A protein surface that sets greasy side chains among charged ones poses a double problem: a binder has to cover the nonpolar patch while leaving the nearby charges and backbone groups with partners or with water. The site studied here, on a phosphoinositide phospholipase C from flowering plants (Mesangiospermae), was such a surface, built from β-strands and their adjoining loops. All structures and binding effects described below were computed, and none was measured.

Target sequence, possibly one domain of the protein: MQGMFRANGGCGYVKKPDFLLHDGPNMDVFYPHAQLHVREILKVKVFMGEGWDLDFRRTHFDLYSPPDFFVKLAIAGVPADKAKRKTKVIEDDWLPEWNEEREFPLTVPELAVLRIEALEYDTSGQNDFGGQTSLPISELRTGIRAVPLHNRRGDKYKSVRLLMQFEFA

Starting binder, a 76-residue miniprotein: QSSKEELKKRFGFGDVDLTEFPFTESFLKRIIKFFEFILGVKITKKEKKELKKLQKKGNAKKISKKFNEILERNEQ

Modelled complex:
């Protein structure tokens, strides 16, 4: 992985004037920090999903109408890279099509993991689980991908997949 | 040359890998519509016929390969 930006992986510290001037209360200014530059921008397109009607077998949330699905995308990694994004909710549709793009600026992609979660929106505020996966950015293949989802224990569903595209800029 | 290929993998348009999908006729139709309306890549009648033939055989690897060939020819 080659880039023009300085990596944060070496625990080296580069002071940033703006960081020191904008520290909030109780921040420890005795710890110099490496200057974190965005090295890559991960672009994630969430096109569509399917398979829930096959794998979820008439659970309580699909008894009378198709679910209201949305997708959450999150980056875990160094604090500067942490982010959360979500798609709109597609109401009453076993075959949701979002066709949305989200961007994630990354300073230390080697430590970043993209978390993907499909959820059924519930107006009571307790969204139902529709699947999840975690994709380390260092292992992420670019292009259009069938992304299988897993239950909470990490077992892959037989049919639940998202069609996605991953690009770096 | 390998450096160029790594950059193409990382920063280019990329390829298509649909091998994790259980390819039904319904899903193939959804992917064809995706190519034509979202990606703007026209798929010819001959290519659609070939994709349908591969779908009936259940060969997701060859289907993915065919979509990659379609992307490559569209770039030329």
């Amino acid at each position: 992985m080659q880039g023009m930006f300085r990596a944060n992986g070496g625990c080296g510290y580069v002071k940033k004037p703006d960081f020191l001037l904008h520290d909030g209360p109780n921040m420890d200014v005795f710890y110099p920090h490496a200057q974190l530059h965005v090295r890559e921008i991960l672009k994630v397109k969430v096109f569509m999903g399917e398979g829930w009607d096959l794998d979820f077998r008439r659970t309580h949330f699909d008894l009378y109408s198709p679910p209201d699905f949305f997708v959450k995308l999150a980056i875990a990694g160094v604090p500067a890279d942490k982010a959360k994004r979500k798609t709109k909710v597609i109401e009453d549709d076993w075959l949701p099509e979002w066709n949305e793009e989200r961007e994630f600026p990354l300073t230390v992609p080697e430590l970043a993991v993209l978390r993907i979660e499909a959820l059924e929106y519930d107006t009571s505020g307790q969204n139902d689980f529709g699947g999840q996966t975690s994709l380390p950015i260092s292992e992420l293949r670019t292009g259009i991908r069938a992304v299988p989802l897993h239950n909470r224990r990490g077992d892959k569903y037989k049919s639940v997949r998202l069609l996605m595209q991953f690009e770096f800029a | 040359q390998s450096s160029k290929e790594e950059l193409k993998k990382r920063f280019g348009f990329g390829d298509v890998d649909l091998t994790e999908f259980p390819f039904t006729e319904s899903f193939l139709k959804r992917i064809i519509k995706f190519f034509e309306f979202i990606l703007g890549v026209k798929i010819t009648k001959k290519e659609k016929k070939e994709l349908k033939k591969l779908q009936k055989k259940g060969n997701a690897k060859k289907i993915s390969k065919k979509f990659n060939e379609i992307l490559e020819r569209n770039e030329q």

The binder engaged the site mainly through a loop and its second helix. The loop ran along target residues I144 to A146, while helix 2 lay across target F47, M48 and L163 and reached the acids E50 and E97. Each round altered the running best and was judged against it.

## Round 1: D15K

D15K, in the binder's loop, was predicted to stabilize the complex. The aspartate had formed a salt bridge and a backbone hydrogen bond with target R145. Lysine gave up both and kept only the main-chain pairing with target I144, which needs no particular side chain. These contacts did not explain the gain, though a positive charge may have suited a loop that already carried the acids D17 and E20. K15 was carried forward.

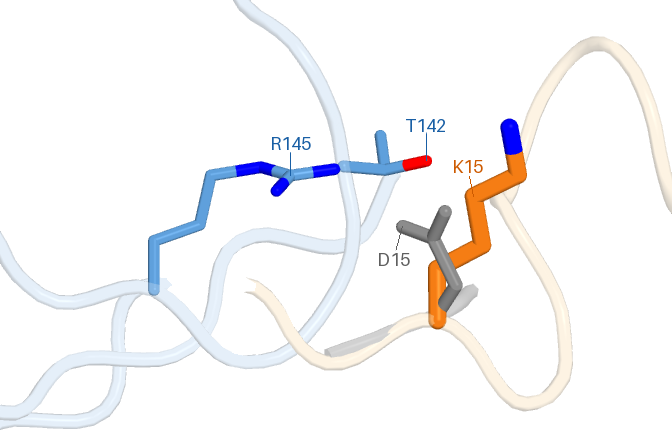
D15K near target T142 and R145, with the old side chain in gray, the new one in orange and target residues in blue. In every panel, a dashed line is a polar contact in that particular model; the description keeps to bonds found in a majority of the models.

## Round 2: R30K and L39I

Together, R30K and L39I in helix 2 were predicted to be strongly deleterious, and no reliable binding pose emerged. Binder R30 had lain against target M48 and L95, hydrogen-bonded to the backbone of G49, L95 and P96, and paired with E50 and E97. Binder L39 had rested on target I144. Lysine offers fewer hydrogen-bond donors than arginine, and isoleucine branches closer to the backbone than leucine, so either change could have contributed.

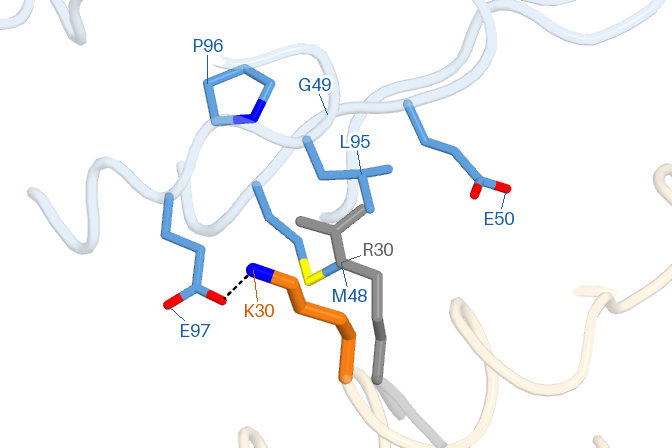
R30K beside target M48, G49, E50, L95, P96 and E97.

## Round 3: R10Y

R10Y, in helix 1, was expected to hurt badly. The arginine had packed against target F168, whereas tyrosine found no lasting partner. The binder shifted on the target, and its F11 came to lie against target R141. The rigid ring may have been hard to accommodate in the original arrangement, but the contacts gave little reason for so large a loss.

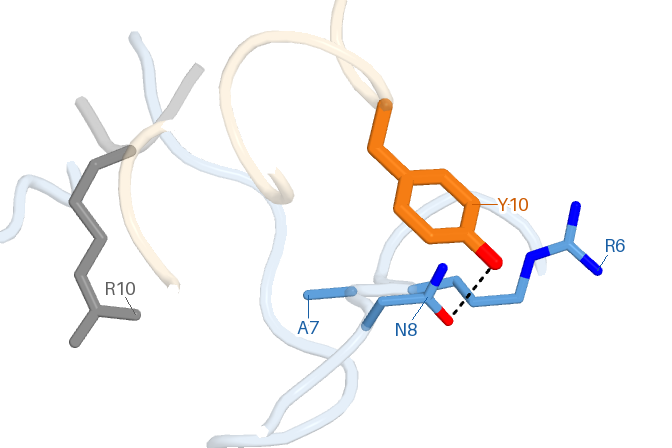
R10Y, with the old binder overlaid on the new pose, near target R6, A7 and N8.

## Round 4: K15E

Returning an acid to the loop with K15E was predicted to destabilize the complex greatly. The main-chain bond to target I144 survived, but glutamate did not recover the salt bridge that aspartate had made with R145. The pose moved, binder E20 lost its bonds to target R161, and binder F21 left target L163. Both acids had now fared worse than lysine, suggesting that negative charge was unwelcome here.

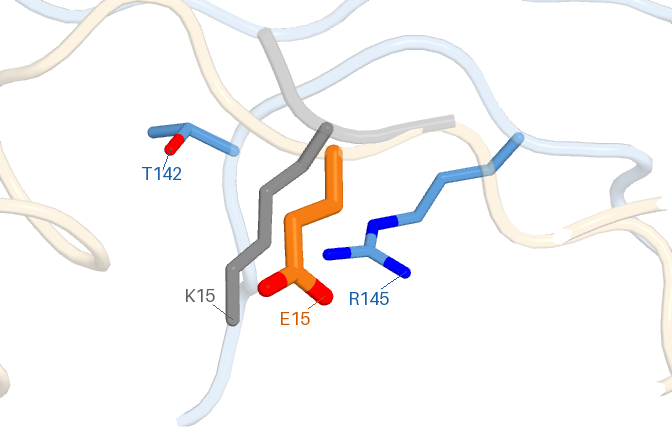
K15E near target T142 and R145.

## Round 5: R30V

R30V was predicted to be highly deleterious, leaving the binder without a dependable pose. Valine is short and nonpolar, so it could neither pair with target E50 and E97 nor donate hydrogen bonds to the backbone around L95. Since nothing else was changed, the result suggested that this arginine anchored helix 2.

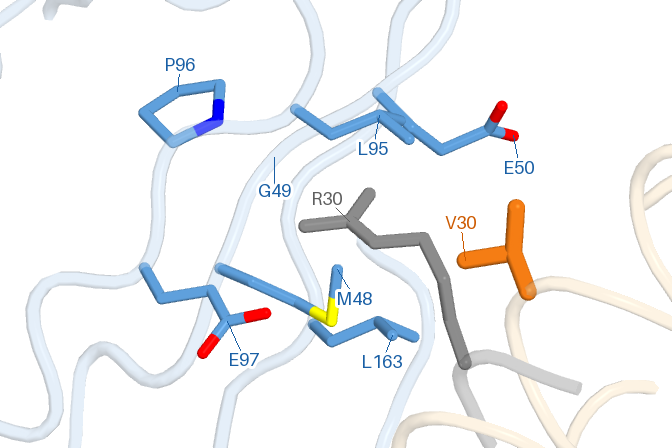
R30V amid target M48, G49, E50, L95, P96, E97 and L163.

## Round 6: K15A and F27H

The combination of K15A and F27H was expected to hurt severely, and again the modelling settled on no trustworthy pose. Binder K15 had bonded to target I144 through its backbone, and F27, in helix 2, had leaned on target E50. Alanine removed a positive charge while histidine introduced a smaller, more polar ring. Their effects could not be separated.

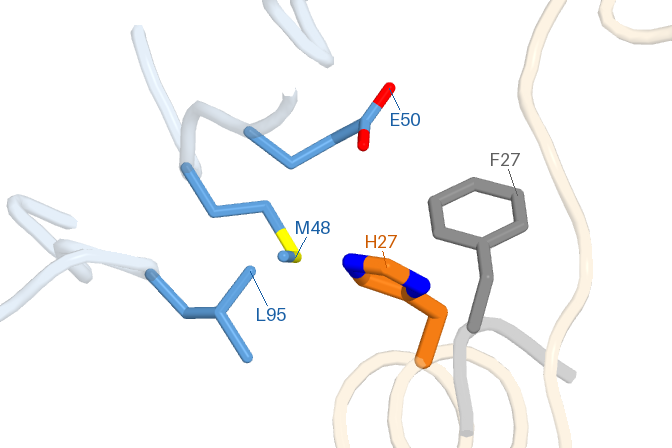
F27H beside target M48, E50 and L95.

## Round 7: P22N

A change farther along the loop, P22N, was predicted to be beneficial. Proline had only grazed target S159 and R161, and asparagine was similarly marginal, brushing E50, K158 and S159. Elsewhere, binder R30 lost its salt bridge to target E50 and binder I31 lost touch with L163, so the contacts offered no clear explanation. Removing the proline ring may have let the loop relax. N22 joined K15 in the running best.

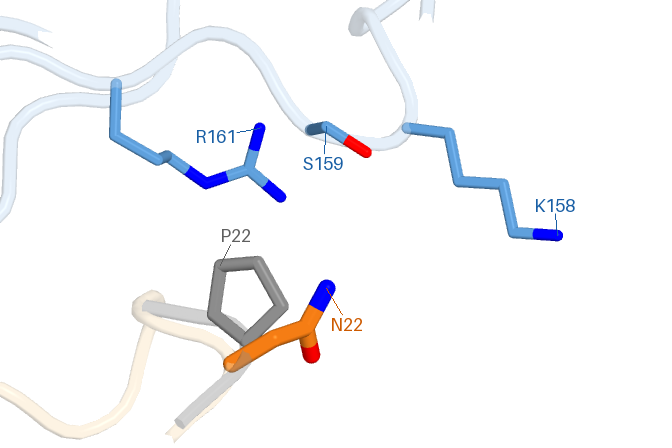
P22N near target K158, S159 and R161.

## Round 8: R30K

On its own, R30K was predicted to destabilize the complex. Lysine retained the salt bridge with target E97 and the packing on L95, but lost M48 and the hydrogen bonds to the backbone of G49, L95 and P96. Binder D17 also stopped packing on target R145. Charge alone seemed insufficient: arginine's flat guanidinium group can serve several acceptors at once, over a span that lysine's amine cannot cover.

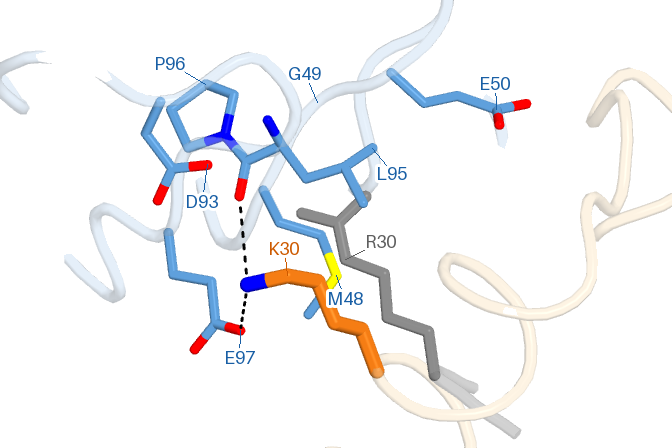
R30K among target M48, G49, E50, D93, L95, P96 and E97.

## Round 9: L54A

L54A, in helix 3, was predicted to be neutral. Neither leucine nor alanine made lasting contact with the target, and although binder I31 slipped off target M48, the overall prediction hardly moved. This position appeared to lie outside the interface, and the running best kept its leucine.

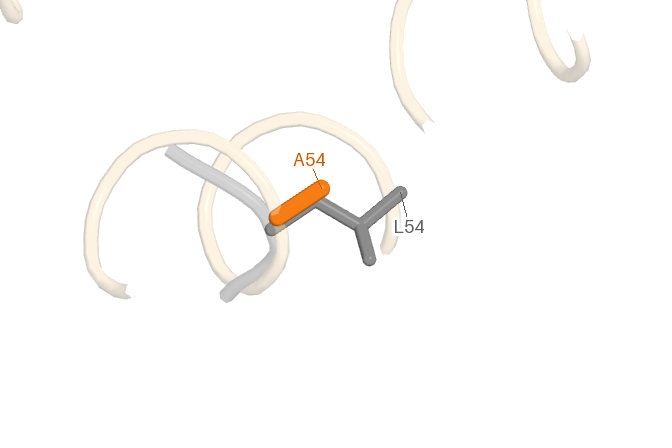
L54A, with no target residue close enough to be drawn.

## Round 10: R10V

R10V was expected to make little difference and was not retained. In the running best, binder R10 had formed a salt bridge with target E40. Valine had no steady contact, while binder G14 gained a backbone hydrogen bond to target R145. The arginine thus seemed dispensable, which hinted that the trouble in round 3 came from adding tyrosine, although the two changes were made on different designs.

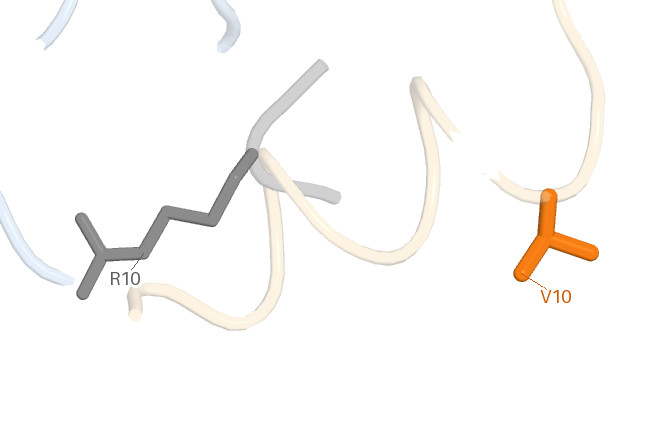
R10V, with the old binder overlaid on the new pose and no target residue near enough to show.

## Round 11: E20M

The loop change E20M was predicted to be deleterious. Methionine preserved the packing on target P148 and the backbone hydrogen bond to R161, and it also lay against R161, but it could not replace the salt bridges to K156 and R161. Binder D17 lost its salt bridge to target R145, and R30 its bonds to the G49 and P96 backbone. New contacts, including R30 with target D93, did not compensate. This basic corner of the target apparently preferred an acid.

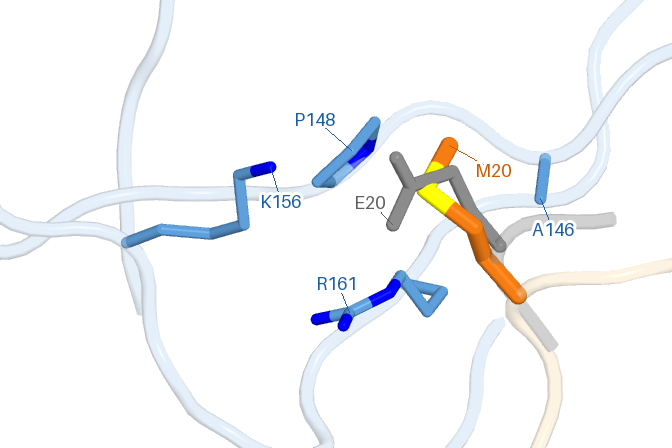
E20M beside target A146, P148, K156 and R161.

## Round 12: R30K and I38V

Pairing R30K with I38V in helix 2 was expected to hurt. Lysine again held target L95 and E97 while losing M48 and the backbone hydrogen bonds. Valine, one carbon smaller than isoleucine, stayed on target F47 but no longer reached N99. Because R30K alone had already been unfavorable on this design, no separate cost could be assigned to I38V.

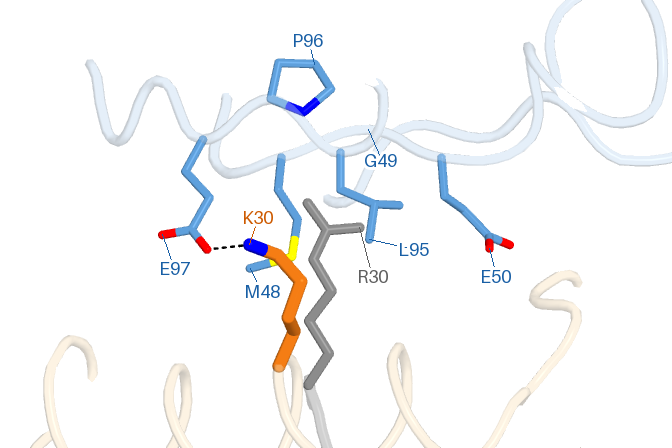
R30K next to target M48, G49, E50, L95, P96 and E97.

## Round 13: F11Y and F27T

Made together, F11Y and F27T were predicted to stabilize the complex. In helix 1, tyrosine skimmed target T142 much as phenylalanine had. In helix 2, threonine kept the packing on target E50 and added a hydrogen bond to it, something a phenyl ring cannot offer a carboxylate.

Binder R30 regained its salt bridge with E50, N22 bonded to the backbone of target K158, and E20 packed on A146, although D17 lost its salt bridge to R145. The threonine hydroxyl was a plausible contributor, but neither change was tested alone. Both were carried forward.

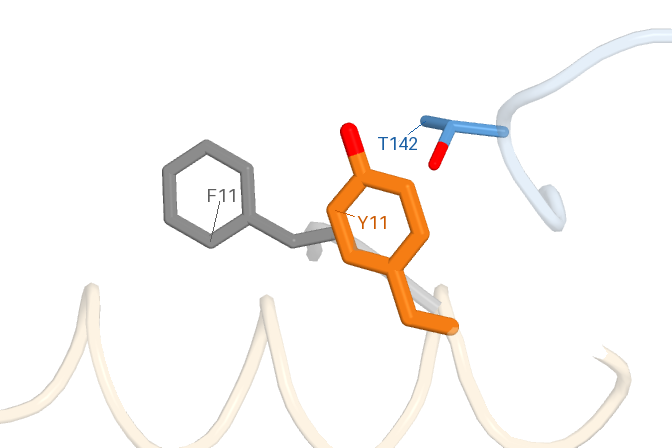
F11Y near target T142, with the old binder overlaid on the new pose.

## Round 14: T27F and R30K

T27F combined with R30K was predicted to be deleterious. The restored phenylalanine packed on target M48 and E50 but had no hydrogen bond to the acid. Lysine kept L95 and E97 while losing M48, E50 and the backbone bonds, and binder N22 let go of target K158. Both changes withdrew polar partners from E50, so the cost could not be divided between them.

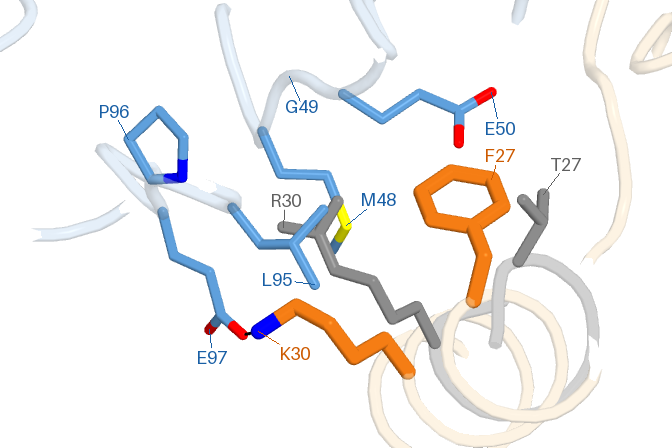
R30K and T27F beside target M48, G49, E50, L95, P96 and E97.

## Round 15: R30K

With T27 left in place, R30K was still expected to hurt. Lysine did more this time, packing on target M48, L95 and E97, pairing with E97 and bonding to the L95 backbone. It nevertheless missed G49, P96 and the salt bridge to E50, while binder N22 turned from target K158 toward E50. This again pointed to the value of arginine's broader reach, and showed that the loss in round 14 need not have come from T27F.

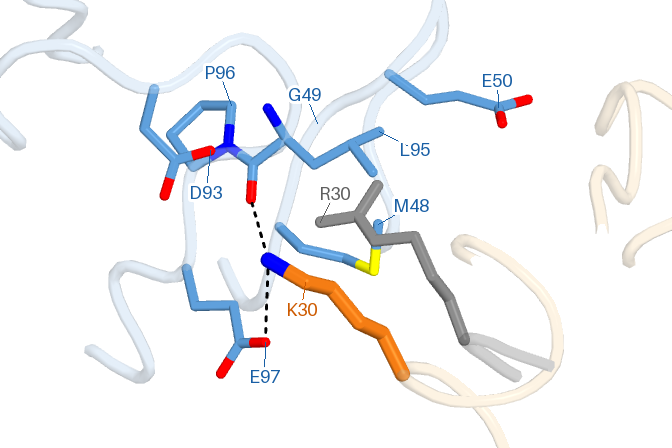
R30K surrounded by target M48, G49, E50, D93, L95, P96 and E97.

## Round 16: F21L

F21L, in the loop, was predicted to destabilize the complex severely. Phenylalanine had fitted among target E50, A146, R161 and L163. Leucine kept the other partners but fell short of L163. Binder R30 lost its bonds to target G49 and E50, and N22 moved from K158 to E50. The larger, flat ring probably filled this hollow and steadied its neighbors in a way that leucine could not.

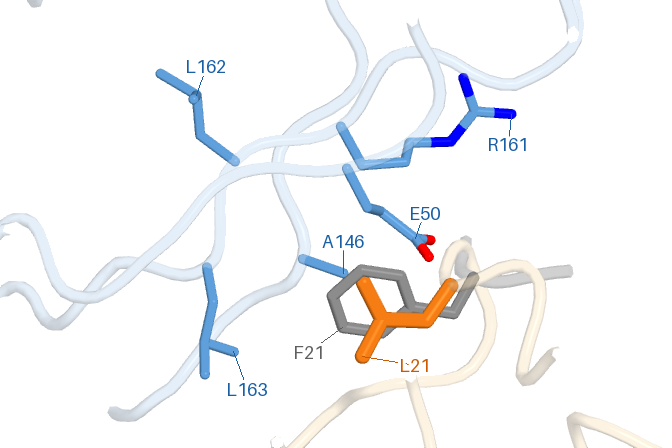
F21L among target E50, A146, R161, L162 and L163.

## The design and its site

The best design overall came from round 13 and carried F11Y, D15K, P22N and F27T. Its interface was modelled with confidence, and it was predicted to form a much more stable complex than the starting binder.

Final sequence: QSSKEELKKRYGFGKVDLTEFNFTESTLKRIIKFFEFILGVKITKKEKKELKKLQKKGNAKKISKKFNEILERNEQ

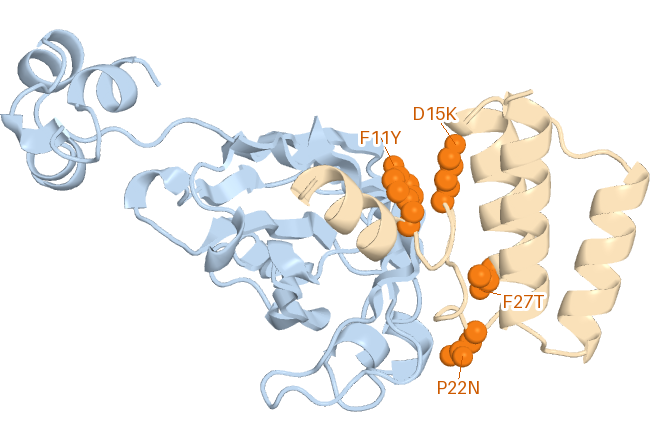
The whole final complex, with the target in pale blue, the binder in pale orange and the side chains that differ from the start as orange spheres.

The predictions favored two anchors on the binder: arginine at 30, joining target E50 and E97 to the backbone of G49, L95 and P96, and phenylalanine at 21, reaching target L163. They also favored an acid at 20, facing target K156 and R161, lysine at 15 and asparagine over proline at 22. Threonine at 27, bonded to target E50, was favored in company with tyrosine at 11.

The rest of the modelled interface rested on binder K15 and D17 pairing with the target backbone at I144 and A146, a salt bridge from D17 to target R141, and nonpolar V16, I31, F34, I38 and L39 covering target F47, M48, I144 and L163. Apart from position 15, none of these was changed alone.

The predictions argued against lysine or valine at 30, leucine at 21, methionine at 20, an acid at 15 and tyrosine at 10. Above all, they favored keeping the full shape of the anchoring side chains, since matching only their charge or greasiness was not enough.